# Design review: an antibody Fv against a bacterial lipoyl-binding domain

The binder covered a surface of strands and adjoining loops on a bacterial lipoyl-binding domain-containing protein. This surface included a nonpolar patch, a loop rich in glycine and acidic residues, and further charged side chains around the edge.

Target sequence: MAFEFKLPDLGEGLEEGEIVQWLVKEGDAVTEDQPMVKVLTDKAEVEIPSPKAGTITKLHAADGDKVKVGATLVEIDEA

Starting Fv: VH: EVQLVESGGGLVQPGGSLRLSCAASGFPIYEAVIHWVRQAPGKGLEWIGEINPIFDESNVHEKFKDRFTISVDKAKNSAYLQMNSLRAEDTAVYYCTRPPYITGVEEIKGVWGQGTLVTVSS VL: DIQLTQSPSSLSASVGDRVTITCRASESISLKGKNFLQWYQQKPGKAPKLLIYAGSNLQSGVPSRFSGSGSGTDFTLTISSLQPEDFATYYCQQYLRRLTFGQGTKLEIK

Predicted structure:
Amino acid sequence: MAFEFKLPDLGEGLEEGEIVQWLVKEGDAVTEDQPMVKVLTDKAEVEIPSPKAGTITKLHAADGDKVKVGATLVEIDEA
Amino acid sequence: EVQLVESGGGLVQPGGSLRLSCAASGFPIYEAVIHWVRQAPGKGLEWIGEINPIFDESNVHEKFKDRFTISVDKAKNSAYLQMNSLRAEDTAVYYCTRPPYITGVEEIKGVWGQGTLVTVSS
Amino acid sequence: DIQLTQSPSSLSASVGDRVTITCRASESISLKGKNFLQWYQQKPGKAPKLLIYAGSNLQSGVPSRFSGSGSGTDFTLTISSLQPEDFATYYCQQYLRRLTFGQGTKLEIK
């Protein structure tokens, strides 16, 4: 079952982040809590993990893109 | 329909323990920071702590840190408040809440649970 | 912690009156043009109900007689024409760093 994974609330009133580096690519398998992407905020660089095990079917942003909280980052086909 | 529902409150003796649950529906819990807040009878609102479920990172106020912990189970879409070494002054209604915020994509509505009563009495 | 002090602690007013409640923060709760302040209404036995977020934004479903203003350390909740259902306790709350709440303002309707 495929689902859209959105940039989650990063805390501290942060509204967006900048994609520094994807750690996965389309077609990759991921496990729950596996880091998928490094995101730079005003406060820090954080790694955004997968919430579930599955397969990456589509990336909705590229390195260097700014992404808002609540915007789709990646589509995952849940294991 | 976005909801938070607390459960697990009740009567407990001083020195006892109790685990409160906060079940989320209508949204994946990992999209938001979840806060626990309490209100003693006739008193104001007091922040206990928060958890960011996607990172499994909690931050509990220093007043409670030695006795209370906050956790999450993403599969059950729920957050938890574990309370140990309870005292009479911990008697309160306990709420979980997701604060609102505006993103460039959408307005995220805030939500409060209905609250669950914890009574600590000898 | 960022302390919030509300004024007044209680007040009585008549239906139709204009009411103002103030909230003062111990340090600025504005950052990058955004105010990290919310206003809540709470009736006995009920959970707090959000009225205003980000200092001045009216929550969906809240009557337009409620408004918020202010920035930095000083914020105001205004009820332009008080209605019988508005008797309640009102709280300000900041979310810039953790959450803290004002001590509350009890509004009684004459």

All structures and effects described here were computed, with each outcome based on a rating of the predicted interface, and none was measured. Binder residues are marked HC or LC for heavy or light chain, and numbering is sequential along each chain.

At the start, HC Y30, HC I54 and HC F55 lay across target F5, P8, L10, I48, P49 and P51. CDR-H3 reached target D9, V69 and A71, while binder lysines paired with target E15, D33 and D42. Each design was built on the current lead and compared with it.

## CDR-H3 and the surrounding loops

Design 1 introduced HC D56→G/P99→N/V105→I, and predicted affinity increased. In CDR-H3, HC I105 rested on target A71 as the valine had. HC positions 56 and 99 made no stable target contact before or after. The larger isoleucine may have fitted better, or the other mutations may have relaxed their loops, but the contacts did not reveal the cause. All three were carried forward.

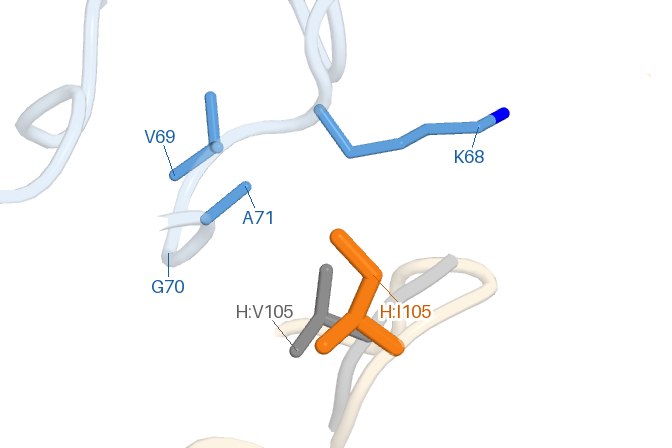
HC V105→I beside target K68, V69, G70 and A71, with the old side chain gray, the new one orange and target residues blue. Each close-up shows one of several predicted models, with close polar atoms joined by dashes; only those that persist from model to model count as bonds in the text.

Design 2 combined HC E31→F/I102→K with LC L96→H and underperformed in silico. HC F31 kept the backbone hydrogen bond to target D9 and added packing on P8, while HC position 102 still only grazed target E15. In CDR-L3, histidine exchanged a backbone bond with target G13 for hydrogen bonds to K43. The design gained contacts overall, so they offered no clear explanation for the decline.

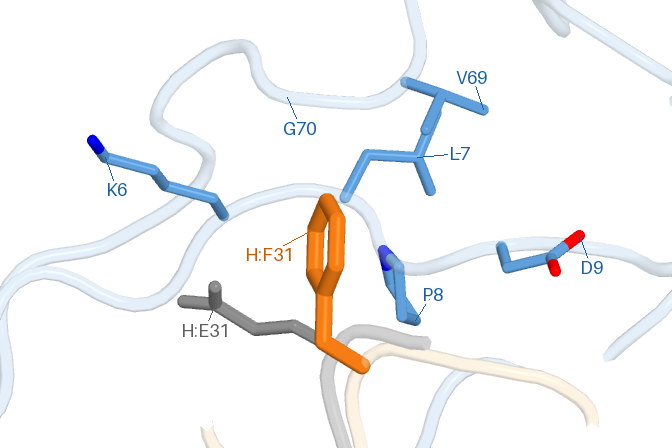
HC E31→F with target K6, P8, D9 and V69.

## The nonpolar patch and its margins

With HC F55→V/G104→E/G110→S in design 3, predicted affinity decreased sharply. The HC F55 ring in CDR-H2 had covered target L10, I48 and P49, whereas the two CDR-H3 glycines had made little or no contact. The mutant could not be placed reliably on the target. Valine may have been too short for the patch, although replacing the glycines could also have disturbed CDR-H3.

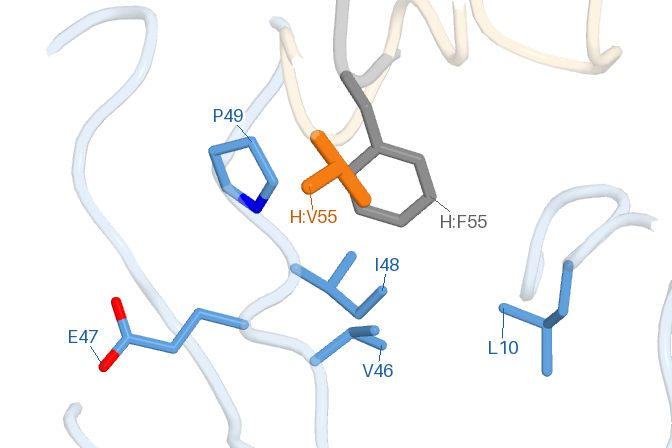
HC F55→V against target L10, V46, I48 and P49.

Design 4, HC Y30→K/G104→S with LC K32→R, was expected to reduce affinity greatly. HC Y30 in CDR-H1 had lain against target F5 and P51, HC G104 had skimmed target K68, and LC K32 had paired with target D42. No dependable binding geometry emerged. Since arginine retained the positive charge, suspicion fell more on the lost ring or glycine.

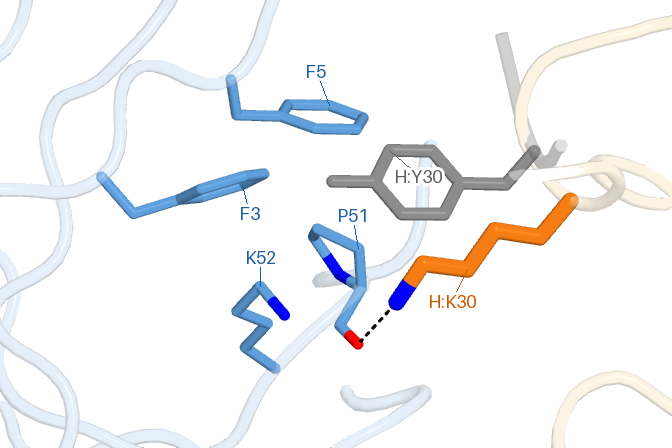
HC Y30→K near target F3, F5, P51 and K52.

Design 5 carried HC E31→D/I102→L and LC L96→R, and it underperformed by a wide margin in silico. HC D31 preserved the backbone bond to target D9, and HC L102 remained peripheral. LC R96 lost the backbone bond to target G13, and HC V33 came away from target D9. A positive charge near this acidic loop might have seemed suitable, but the arginine formed no salt bridge.

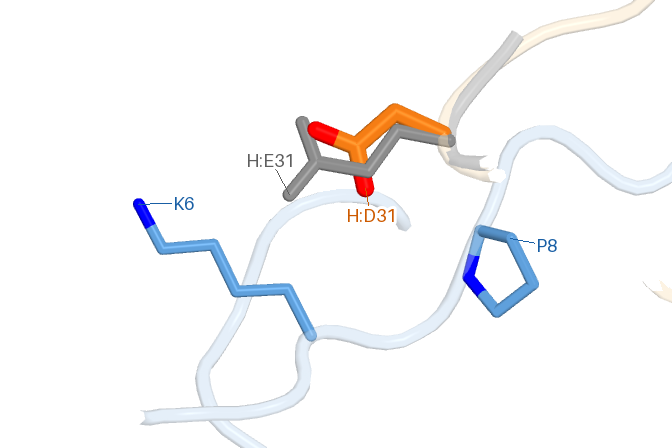
HC E31→D alongside target K6 and P8.

HC F55→V/I105→Y and LC L31→E made up design 6, for which predicted affinity fell steeply. HC Y105 spread over target G70 and A71, and LC E31 formed a salt bridge with target K43. However, HC V55 left target L10, I48 and P49, HC N52 lost its bond to target D9, and HC I54 lifted off target P51. The loosening of CDR-H2 probably outweighed the gains at the edges.

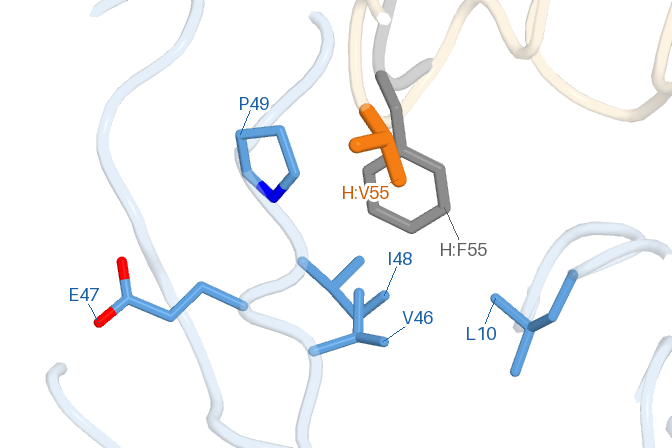
HC F55→V with target L10 and the strand from V46 to P49.

In design 7, HC E31→D/I54→Y/Y101→F brought a large decrease in predicted affinity. HC I54 had nestled among target F5, P8, P49 and P51, and HC Y101 had leaned on target D9 and V69. The new complex was too uncertain for contacts to be assigned. Tyrosine may have crowded the space that isoleucine filled, but that mutation was not tested alone.

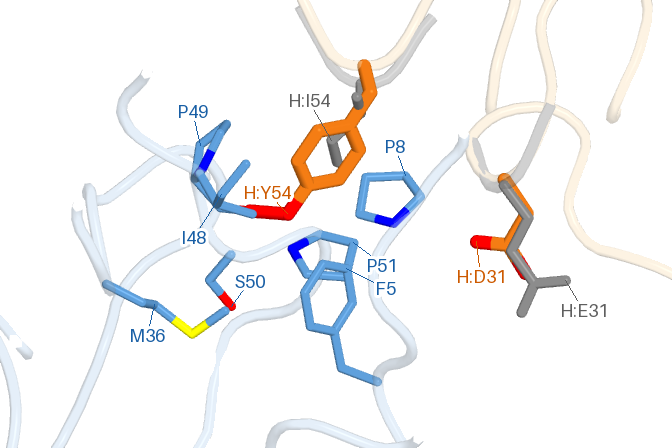
HC I54→Y/E31→D with target F5, P8, P49 and P51.

Design 8 made the single mutation HC G104→E and strongly underperformed in silico. The glycine had only brushed target K68, whereas glutamate packed against it without forming a salt bridge. That added contact did not explain the loss. One possibility was that CDR-H3, in this sequence background, accommodated the side chain poorly.

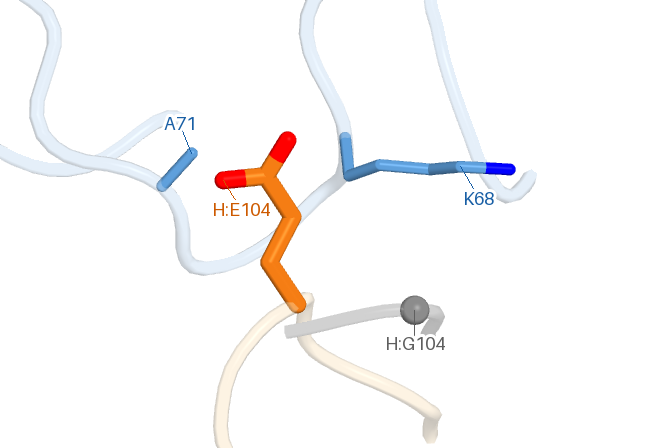
HC G104→E next to target K68 and A71.

For design 9, HC F55→K with LC F36→S/L96→E, the expected result was much lower affinity. Lysine gave up the ring's packing on target L10, I48 and P49. HC N52 also lost its bond to target D9, and HC I54 left target F5 and P51. Both LC mutations removed contacts with target G13. Charge likely suited the nonpolar patch poorly, though either chain could have driven the decline.

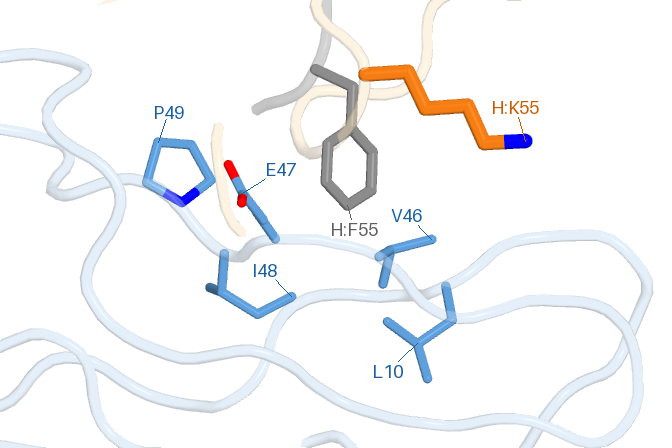
HC F55→K facing target L10, V46, I48 and P49.

## Around target D9 and L10

Design 10 changed only HC N52→L and was expected to enhance affinity. The CDR-H2 asparagine had hydrogen-bonded to the backbone of target D9, while leucine packed against target L10, which HC F55 also contacted. Extending this nonpolar cluster was apparently worth more than a hydrogen bond that had to compete with water. The mutation joined those of design 1 in the current lead.

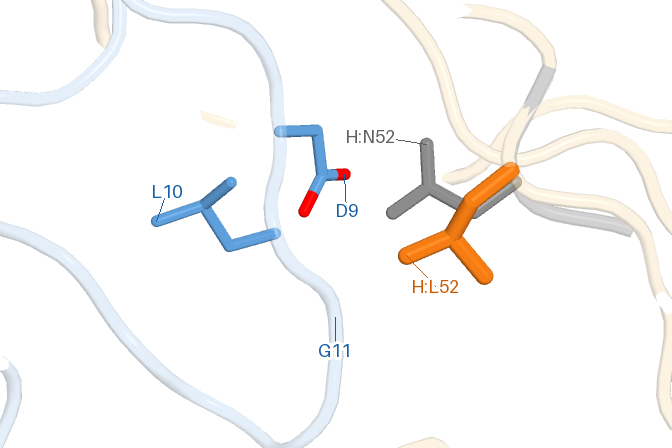
HC N52→L beside target D9, L10 and G11.

Design 11 paired HC V33→K/T103→Y with LC F36→L, and predicted affinity dropped substantially. HC K33 lost the valine's packing on target D9 and formed no salt bridge in return. HC Y103 scarcely reached target V69, LC L36 lost the ring's contact with target G13, and a salt bridge between HC K74 and target E32 disappeared. These uncompensated losses plausibly accounted for the result.

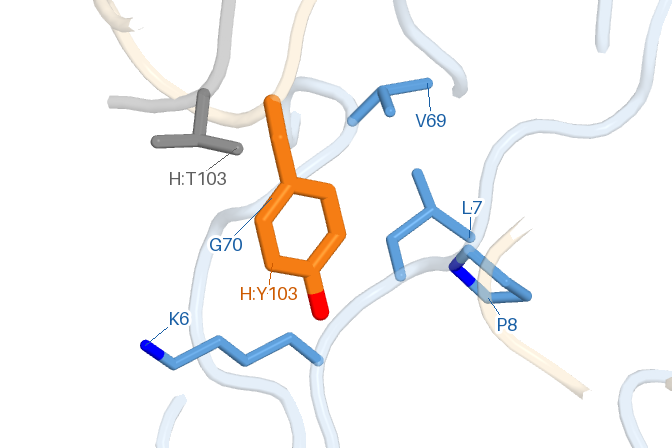
HC T103→Y near target K6, P8, V69 and G70.

HC L52→F, in design 12, left predicted affinity essentially unchanged. Phenylalanine maintained the packing on target L10 and extended it to G11. This suggested that nonpolar contact with target L10 was the useful feature and that extra bulk added little. The current lead kept leucine.

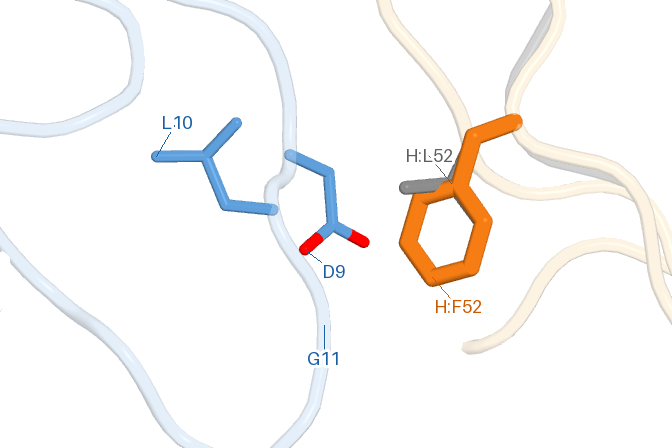
HC L52→F with target D9, L10 and G11.

Design 13, HC V33→L/I34→M/G104→E, outperformed the current lead in silico and replaced it. In CDR-H1, HC L33 still rested on target D9, and HC position 34 stayed off the interface. HC E104 came just within reach of target K68. Elsewhere, HC N99 gained a hydrogen bond to target D9, while HC Y30 and HC E31 added packing on target K52 and K6, respectively.

The CDR-H1 mutations may have subtly reseated the loops. Because HC G104→E had fared poorly alone, either its cost was outweighed here or the changed background, which now included HC L52, accommodated it.

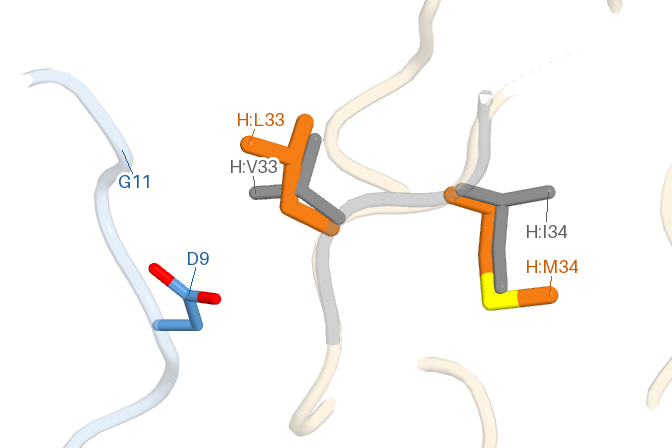
HC V33→L/I34→M near target D9 and G11.

## Around target F5 and P51

Design 14 tested HC Y30→D alone, with a large decrease in predicted affinity. Tyrosine had spanned target F5, P51 and K52, but aspartate retained only P51. Framework residue HC K74 separated from target E32, and HC I105 from target A71. New CDR-H1 contacts with target F3, F5 and K6 did not compensate. Lost ring packing was a likely cause, perhaps compounded by negative charge near target E32 and D33.

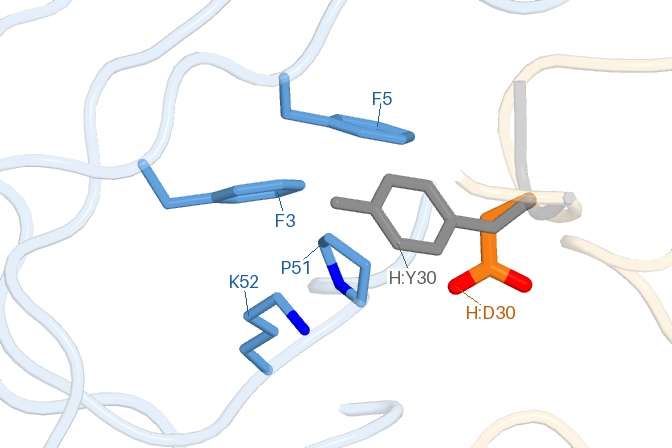
HC Y30→D against target F3, F5, P51 and K52.

HC Y30→F/A32→G with LC L96→G gave design 15, which underperformed heavily in silico. HC F30 kept the tyrosine's packing partners and added target F3, and HC G32 still grazed target D9. LC G96 lost its light contact with target E12 and G13. Also gone were HC E31 packing on target K6, HC L33 packing on target D9, and the HC K74 salt bridge to target E32. The glycines may have loosened their loops, although a role for the tyrosine hydroxyl could not be excluded.

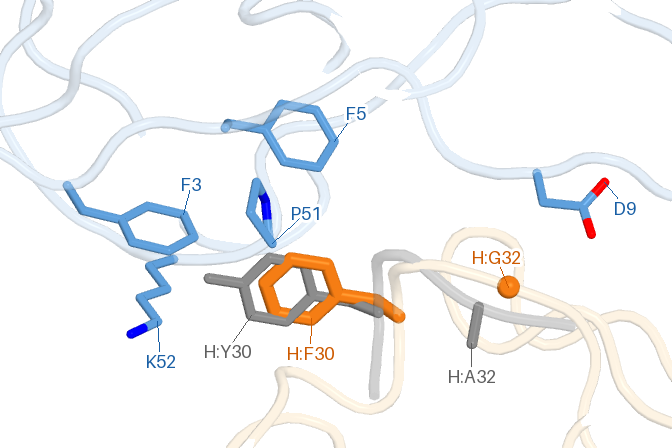
HC Y30→F/A32→G with target F3, F5, D9, P51 and K52.

Design 16 contained HC Y30→R/N99→R and LC K34→Y, a combination expected to reduce affinity considerably. HC R30 formed salt bridges with target E32 and D33, and HC R99 paired with target D9. Meanwhile, LC Y34 lost the lysine's salt bridge to target E15, HC E31 lost its backbone bond to target D9, and HC I54 left target F5. The new charge pairs seemed to come at the expense of the existing fit.

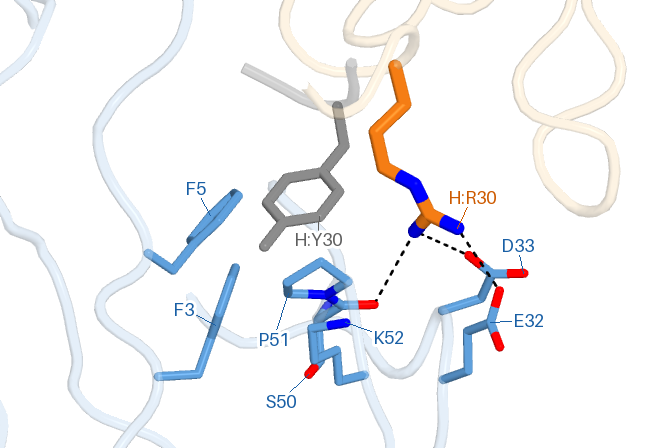
HC Y30→R among target F5, E32, D33, S50 and P51.

## The interface as a whole

Design 13 was the best overall and far outperformed the starting Fv in silico, with a confidently predicted interface. It carried HC V33→L/I34→M/N52→L/D56→G/P99→N/G104→E/V105→I and an unchanged LC.

Final Fv: VH: EVQLVESGGGLVQPGGSLRLSCAASGFPIYEALMHWVRQAPGKGLEWIGEILPIFGESNVHEKFKDRFTISVDKAKNSAYLQMNSLRAEDTAVYYCTRNPYITEIEEIKGVWGQGTLVTVSS VL: DIQLTQSPSSLSASVGDRVTITCRASESISLKGKNFLQWYQQKPGKAPKLLIYAGSNLQSGVPSRFSGSGSGTDFTLTISSLQPEDFATYYCQQYLRRLTFGQGTKLEIK

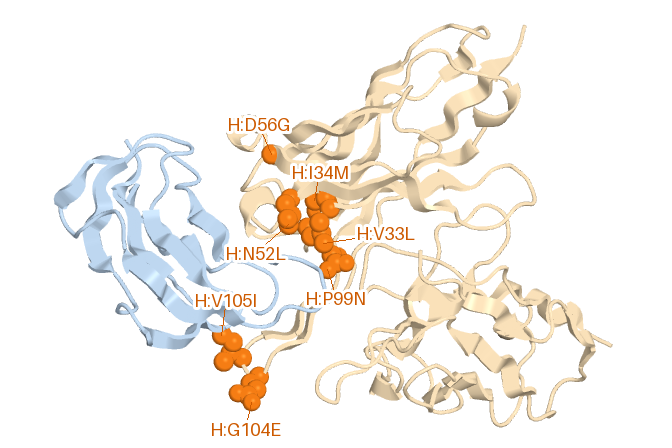
The whole final complex, with the target pale blue, the binder pale orange and side chains that differ from the start as orange spheres.

The predictions favored nonpolar coverage of the target patch from F5 and P51 across to L10. That meant tyrosine at HC 30, leucine or phenylalanine at HC 52, isoleucine at HC 54 and phenylalanine at HC 55. Single mutations supported the preferences at HC 30 and HC 52, while the others rested on combined changes.

Target D9 was best surrounded by the backbone of HC E31, an aliphatic side chain at HC 33, a hydrogen bond from HC N99 and the ring of HC Y101. At the margins, the favored design kept HC I105 on target A71 and LC F36 on target G13. Lysines at HC 74, LC 32 and LC 34 met the target's acidic rim.

The predictions disfavored designs with small or charged residues at HC 55, replacements for HC Y30 or LC L96, or a lysine at HC 33. Glutamate at HC 104 was acceptable only alongside other mutations. Extra salt bridges did not rescue designs that gave up nonpolar packing and backbone hydrogen bonds to target D9.